Scientist: Which surface does this binder cover?

Colleague: A patch made mostly of loops, with a short helical stretch, on a Bacilli FCP1 homology domain-containing protein. It mixes aromatic and charged side chains. All structures and binding changes here are computed, not measured.

Scientist: The target sequence is: MKFLLLDIDDTISPWLYKRNDAIFIDSMGIELGIPNHIADWLRNSSKNDIKIIWCTSRPPVVCSLIERVIGFKTEGRLSFINPKAYEWNKLYAIIKFCNENVDDIVILADNDIKEGTKGINKLPINLKLIDPSDSIRGCLSIEDLSIIDSL

The starting minibinder, our first template, is: MIDYEAIYDRILKPGLPVEVGHRSRIRNAARFAADGQVTREQFLERSLKGAMDAEELRPLLLAMLDAVDEARREEEARQ

Structure prediction before any mutation:
């Protein structure tokens, strides 16, 4: 099985985007732009034999809104375990998910990876990391998405 | 090439009391500023949003922008 643990902010929804090259979501006090290359990839994700799970601090209503507007489904949303102060709030939940699914490929797409894994000596062997923080557009690139498809 | 990560790591040292997600937001905003896509004011607004110690963080953020600008001038001089 291939799982994608998917972040929202600065991973699929960059700070800056061109309105004519993105799906704009402006509902319930929420404003997000999802560039077309990401929206298209998500909309076609069912063809890729991948299970997507939200890995985000955004509340469930935001996750559901994105699924509805873009037109794709996820397996749900990862619940976070309370971290020690200034540790990455997602870290223990990600490790737990990998350890509960040891025979699966778990892909984490998250712009926080570089900061969140500093000082971590050992990560699960089935965890694959895609960090878009170096991307020119401030989000997952076409290359990042291609890597996810090929893993 | 400019080693942005080295600049960011020097300014946003691991020991600073700034959450992981906030550190990442600052790094992302600094990249947009380095690319000329936002002003210094826009960078500061984005980077200081929700900061508990904004007065202490602001001089570090300005130092980050200055370091990026200096690195860019040095890179341009090599061209």
């Amino acid at each position: 099985m291939k799982f994608l643990l998917l972040d929202i902010d600065d991973t699929i929804s960059p700070w800056l985007y061109k309105r004519n090259d993105a799906i704009f979501i402006d509902s319930m006090g929420i404003e997000l732009g999802i560039p077309n290359h990401i929206a298209d990839w998500l909309r076609n994700s069912s063809k890729n034999d991948i299970k997507i799970i939200w890995c985000t601090s955004r509340p469930p209503v935001v996750c559901s809104l994105i699924e509805r507007v873009i037109g794709f489904k996820t397996e749900g949303r990862l619940s976070f375990i309370n971290p020690k102060a200034y540790e990455w709030n997602k870290l223990y939940a990600i490790i737990k998910f990998c350890n509960e699914n040891v025979d699966d490929i778990v892909i984490l797409a998250d712009n926080d990876i570089k900061e969140g894994t500093k000082g971590i000596n050992k990560l699960p062997i089935n965890l694959k990391l895609i960090d878009p923080s170096d991307s020119i557009r401030g989000c997952l690139s076409i290359e990042d998405l291609s890597i996810i498809d090929s893993l | 090439m400019i080693d942005y990560e080295a600049i960011y790591d020097r300014i946003l040292k691991p020991g600073l009391p700034v959450e992981v997600g906030h550190r990442s937001r600052i790094r992302n905003a600094a990249r947009f500023a380095a690319d000329g896509q936002v002003t210094r004011e826009q960078f500061l607004e984005r980077s200081l949003k929700g900061a508990m110690d904004a007065e202490e963080l602001r001089p570090l953020l300005l130092a980050m922008l200055d370091a990026v600008d200096e690195a860019r001038r040095e890179e341009e001089a090599r061209q």

What does S24N do?

Colleague: It is computed to be strongly unfavorable. Binder Ser24, in helix 2, hydrogen-bonds to target Asp112 and packs against it. With asparagine, no reliable complex emerges, perhaps because the site needs a smaller donor.

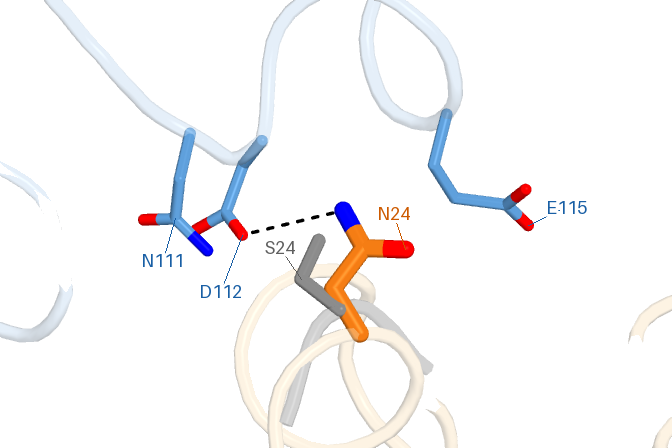
S24N beside target Asn111, Asp112 and Glu115, with the old side chain gray, the new one orange and target residues blue. Dashes in these pictures mark polar contacts in a single prediction; some don't hold up in repeat predictions, and the text doesn't count them.

Scientist: How about E5R, V18M, N28M and R46L together?

Colleague: They come out far behind in the prediction. In the template, Glu5 forms a salt bridge with target Lys114, and Arg46 with target Asp10, while Val18 and Asn28 only graze the target. Neither charge pair is possible now, but placement is uncertain and no mutation can be singled out.

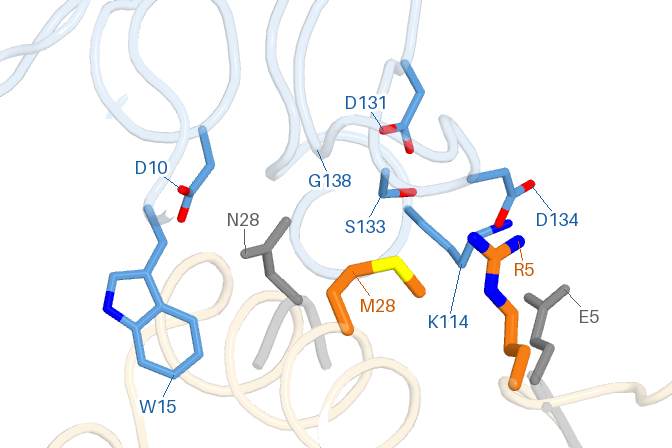
E5R and N28M, overlaid on the template's pose, near target Asp10, Trp15 and Lys114.

Scientist: And V20A?

Colleague: That is computed to be very unfavorable. Binder Val20 nestles among target Trp88, Asp112, Glu115 and Gly116. Alanine probably leaves this hollow underfilled, and the binder finds no convincing position.

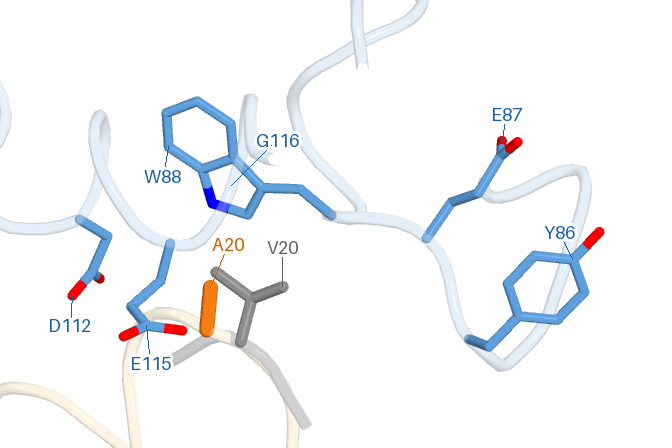
V20A among target Trp88, Asp112, Glu115 and Gly116.

Scientist: The next step combines E5H, P17Y, F32W and R46H.

Colleague: It comes out behind in the prediction. Binder Tyr17 keeps proline's contact with target Tyr86 and adds a hydrogen bond to the Ala85 backbone. Trp32 still lies against target Trp15 and Leu16, trading Gly138 for Arg137. Both histidines keep their packing but lack the old salt bridges, and binder Ser24 packs less against Asp112. Those losses may outweigh the gain.

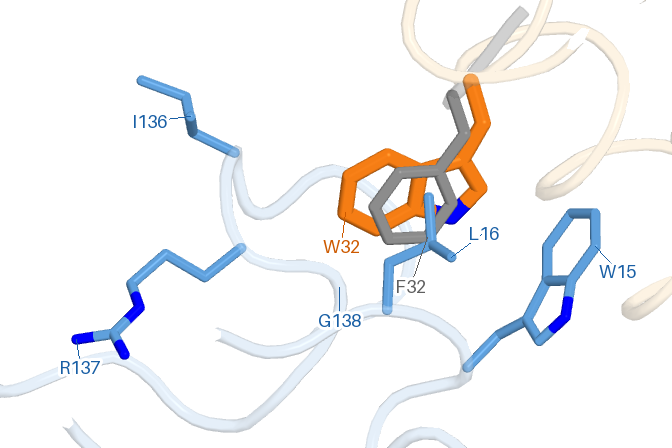
F32W with target Trp15, Leu16, Arg137 and Gly138.

Scientist: What happens with F32S?

Colleague: It falls far behind in the prediction. The binder's Phe32 ring covers target Trp15, Leu16 and Gly138. Small, polar serine presumably cannot bury that greasy surface, and no dependable arrangement appears.

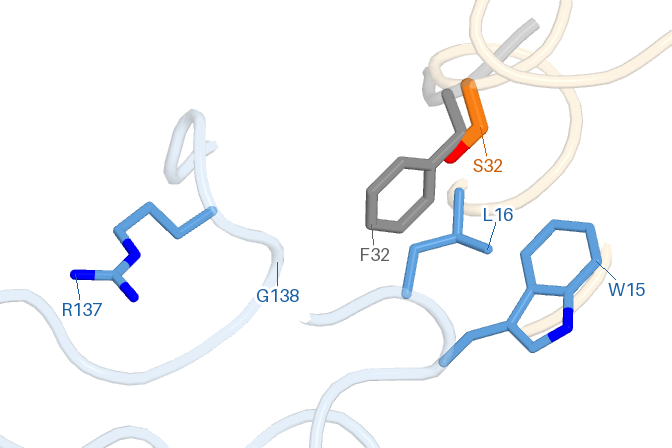
F32S near target Trp15, Leu16 and Gly138.

Scientist: What about R23W?

Colleague: The mutation is computed to be unfavorable. Tryptophan packs against target Glu115 as arginine does, but offers that acid no positive charge. Elsewhere, binder Asp9 loses its salt bridge to target Lys118, Ser24 and Phe32 lose some packing, and Glu5 approaches the like-charged Glu115. The ring may nudge the whole binder.

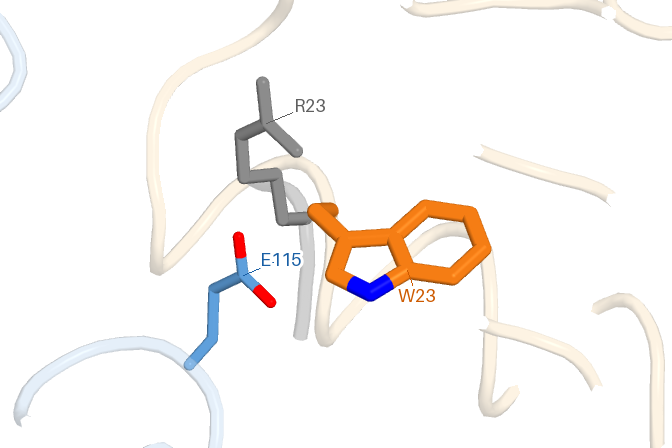
R23W beside target Glu115.

Scientist: Then E5M, E19P, F32L and R46Q?

Colleague: This set comes out behind in the prediction. The salt bridges from binder positions 5 and 46 disappear, and position 19 leaves target Tyr86. Leu32 reaches Trp15 but not Leu16 or Gly138. Binder Asn28 gains a hydrogen bond to target Asp10, apparently too little compensation.

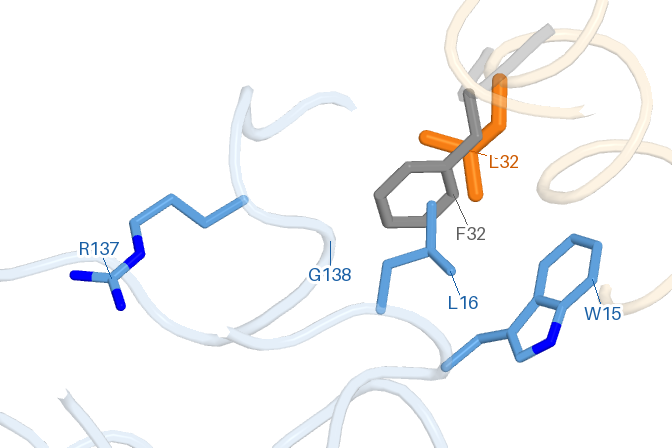
F32L with target Trp15, Leu16 and Gly138.

Scientist: How do P17N, V18I, V20L and Q42R fare?

Colleague: They are computed to be highly unfavorable, and the binder's position is unresolved. In the template, Pro17 rests on target Tyr86, while Val18 and Gln42 are peripheral. Leucine might crowd valine's hollow by target Trp88, though this step cannot isolate that.

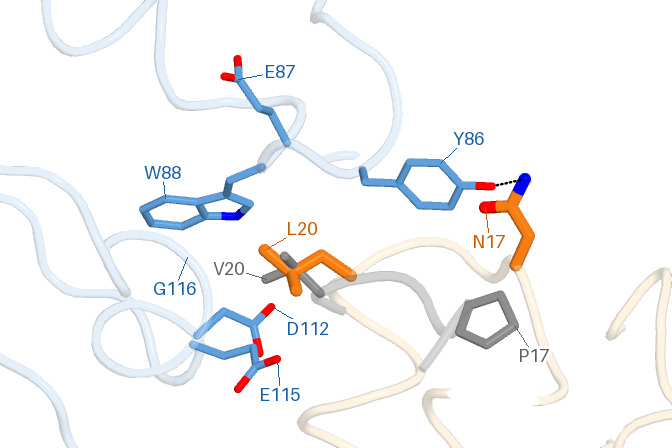
V20L and P17N near target Tyr86, Trp88 and Asp112.

Scientist: And E5I alone?

Colleague: It comes out well behind in the prediction, by a large margin. Isoleucine cannot reproduce the helix 1 salt bridge to target Lys114. That may matter in this template, but without a trustworthy complex the cause stays uncertain.

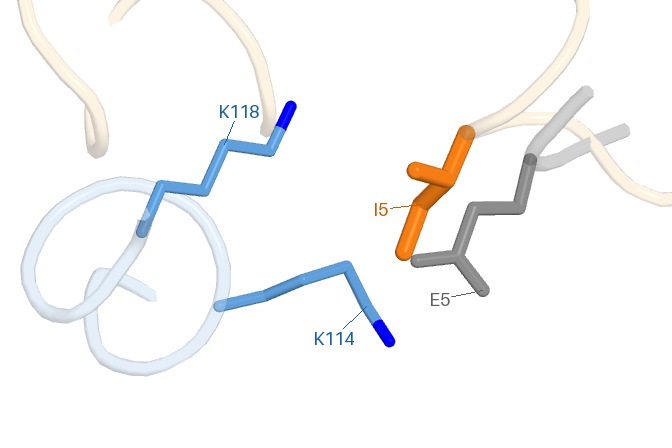
E5I, overlaid on the template's pose, near target Lys114 and Lys118.

Scientist: What of E5D, R23K, R31Q and F32W?

Colleague: Together they are computed to be strongly unfavorable. The template's Glu5, Arg23 and Phe32 touch target Lys114, Glu115 and Trp15 respectively, and Arg31 skims Asp134. The variant has no clear placement, although positions 5 and 23 keep their charges and 32 stays aromatic. Length and shape may matter too.

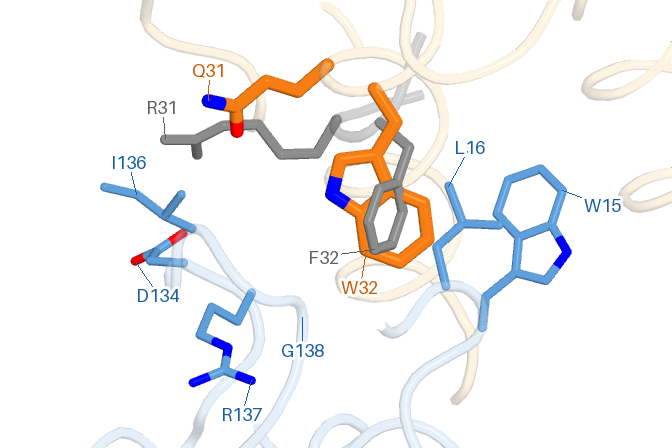
F32W and R31Q, overlaid on the template's pose, near target Trp15, Leu16 and Asp134.

Scientist: Next is P17G.

Colleague: The prediction puts it far behind. Glycine removes the ring resting on target Tyr86 and probably loosens the binder's loop. Either could explain why no settled complex appears.

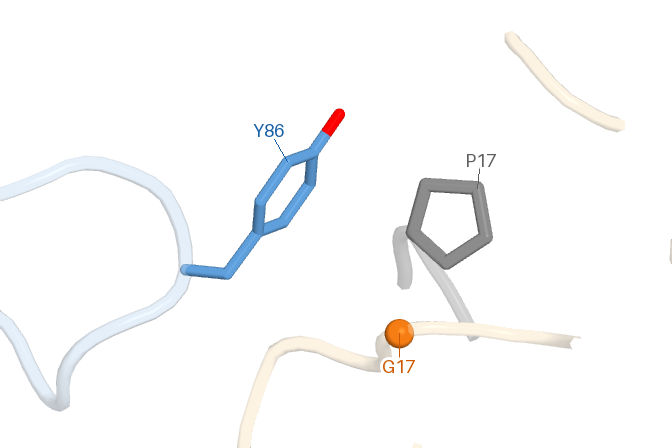
P17G, overlaid on the template's pose, beside target Tyr86.

Scientist: How about R23F, S24L, R27E and Q42R?

Colleague: That step is computed to be very unfavorable, with no credible docking. Leu24 cannot donate serine's hydrogen bond to target Asp112, and Glu27 puts an acid where arginine pairs with target Glu115. Helix 2 plausibly suits this acidic patch less, but the individual effects are inseparable.

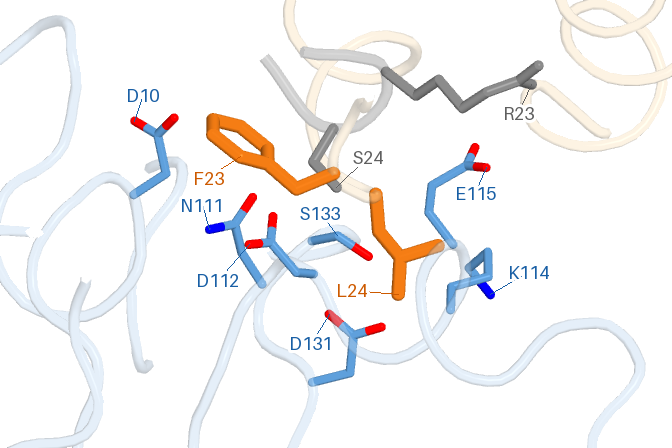
R23F and S24L, overlaid on the template's pose, near target Asp112, Lys114 and Glu115.

Scientist: And N28L?

Colleague: It comes out ahead in the prediction and becomes the template. Binder Asn28 only brushes target Asp10, whereas leucine packs against both Asp10 and Gly138. It likely fills spare room, and leucine also suits a helix better than asparagine.

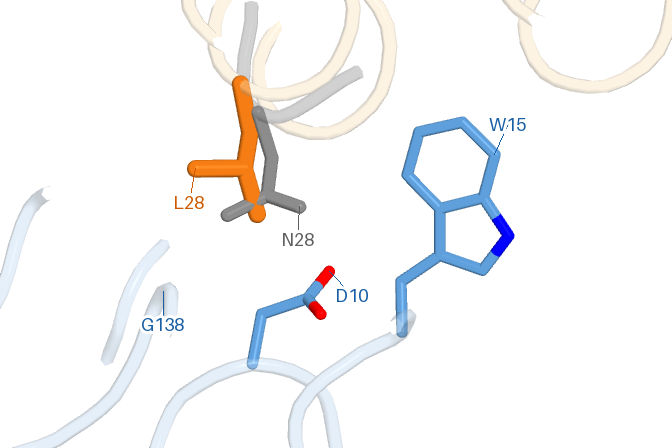
N28L with target Asp10, Trp15 and Gly138.

Scientist: Now E5Q, S24N, Q37Y and R46N?

Colleague: They land far behind the new template in the prediction, without a reliable complex. Gln5 and Asn46 lack the charges that pair with target Lys114 and Asp10, while the original Gln37 hardly meets target Ile136. S24N, at the Asp112 contact, is already very costly alone in the starting design and could suffice here.

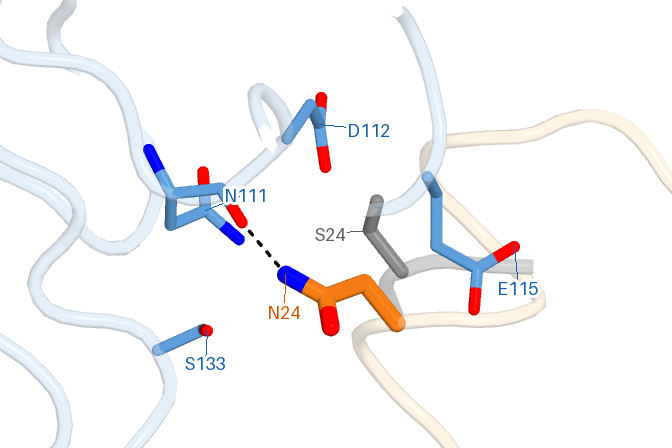
S24N near target Asn111, Asp112, Glu115 and Ser133.

Scientist: What does P14M do?

Colleague: It is computed to be strongly unfavorable. Neither residue at this binder loop position holds a lasting target contact. Yet binder Pro17 and Glu19 leave target Tyr86, even as Arg23 gains salt bridges to Glu87 and Glu115. Proline may help shape the loop.

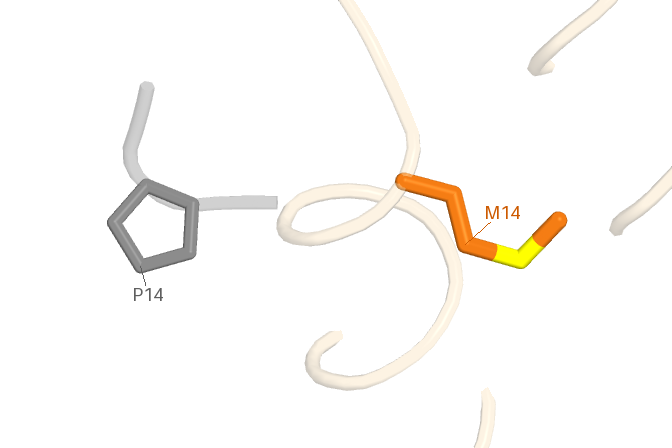
P14M, with the old binder overlaid on the new pose and no target residue close enough to draw.

Scientist: And R46K, A54P, M64F and E70A?

Colleague: The combination is computed to be favorable and becomes the template. Lys46 preserves arginine's salt bridge to target Asp10 and its packing on Trp15. The other mutations lie in helix 4, without steady target contacts. Binder Arg23 gains salt bridges to target Glu87 and Glu115, plus a hydrogen bond to the Glu115 backbone. Binder Asp9 moves away from the like-charged Glu115, and Glu5 lets go of Lys114, so that pair is dispensable here. The binder may sit differently, but no single mutation earns the credit.

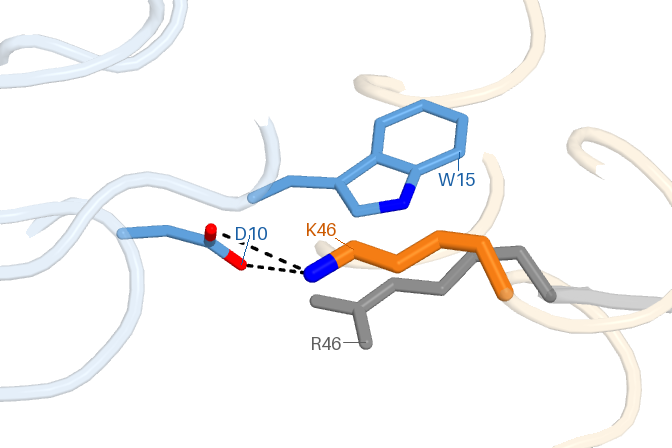
R46K beside target Asp10 and Trp15.

Scientist: What about Y8F?

Colleague: It comes out behind in the prediction. Neither ring at this helix 1 position steadily touches the target, yet binder Val20 and Arg23 both lose contact with target Glu87. The hydroxyl may support the binder's shape, though the contacts don't show how.

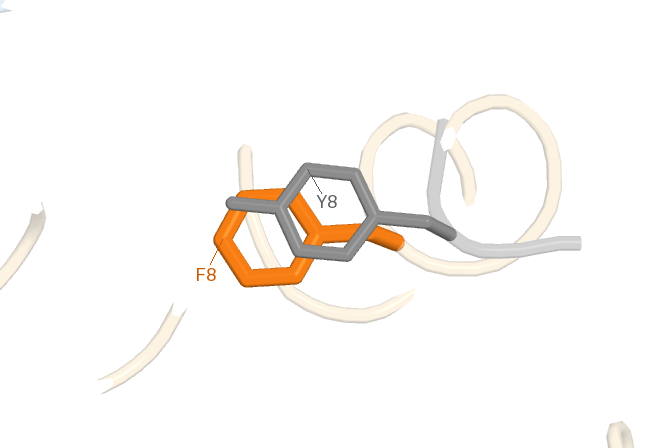
Y8F, with no target residue close enough to draw.

Scientist: Which design is best overall?

Colleague: The one carrying N28L, R46K, A54P, M64F and E70A. It comes out far ahead of the start in the prediction, with a confidently modelled interface.

Its sequence is: MIDYEAIYDRILKPGLPVEVGHRSRIRLAARFAADGQVTREQFLEKSLKGAMDPEELRPLLLAFLDAVDAARREEEARQ

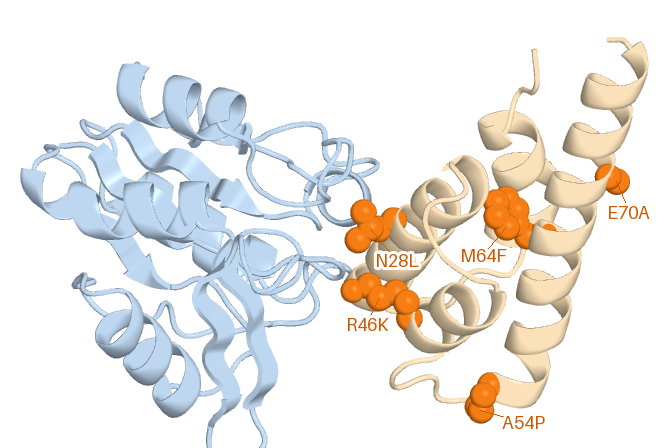
The final complex, with the target pale blue, the binder pale orange and side chains that differ from the start as orange spheres.

Scientist: So what does this target want from a binder?

Colleague: The predictions favor close-fitting nonpolar side chains along helix 2: Val20 by target Trp88, Leu28 against Asp10, and Phe32 over Trp15 and Leu16, which binder Val38 also covers. For the target's acids, they favor a small hydrogen-bond donor at 24 facing Asp112, arginine at 23 for Glu87 and Glu115, and a positive side chain at 46 for Asp10. Binder Arg27 and Arg31 also engage the loop around target Asp134, though neither is varied alone.

They argue against shrinking Val20 or Phe32, enlarging Ser24, or removing the positive charge at 23 or 46, although the evidence for 46 comes only from combined mutations. They also favor keeping binder Glu5, Tyr8, Pro14 and Pro17, whose replacement is predicted to weaken binding even though none holds a steady target contact in the final model.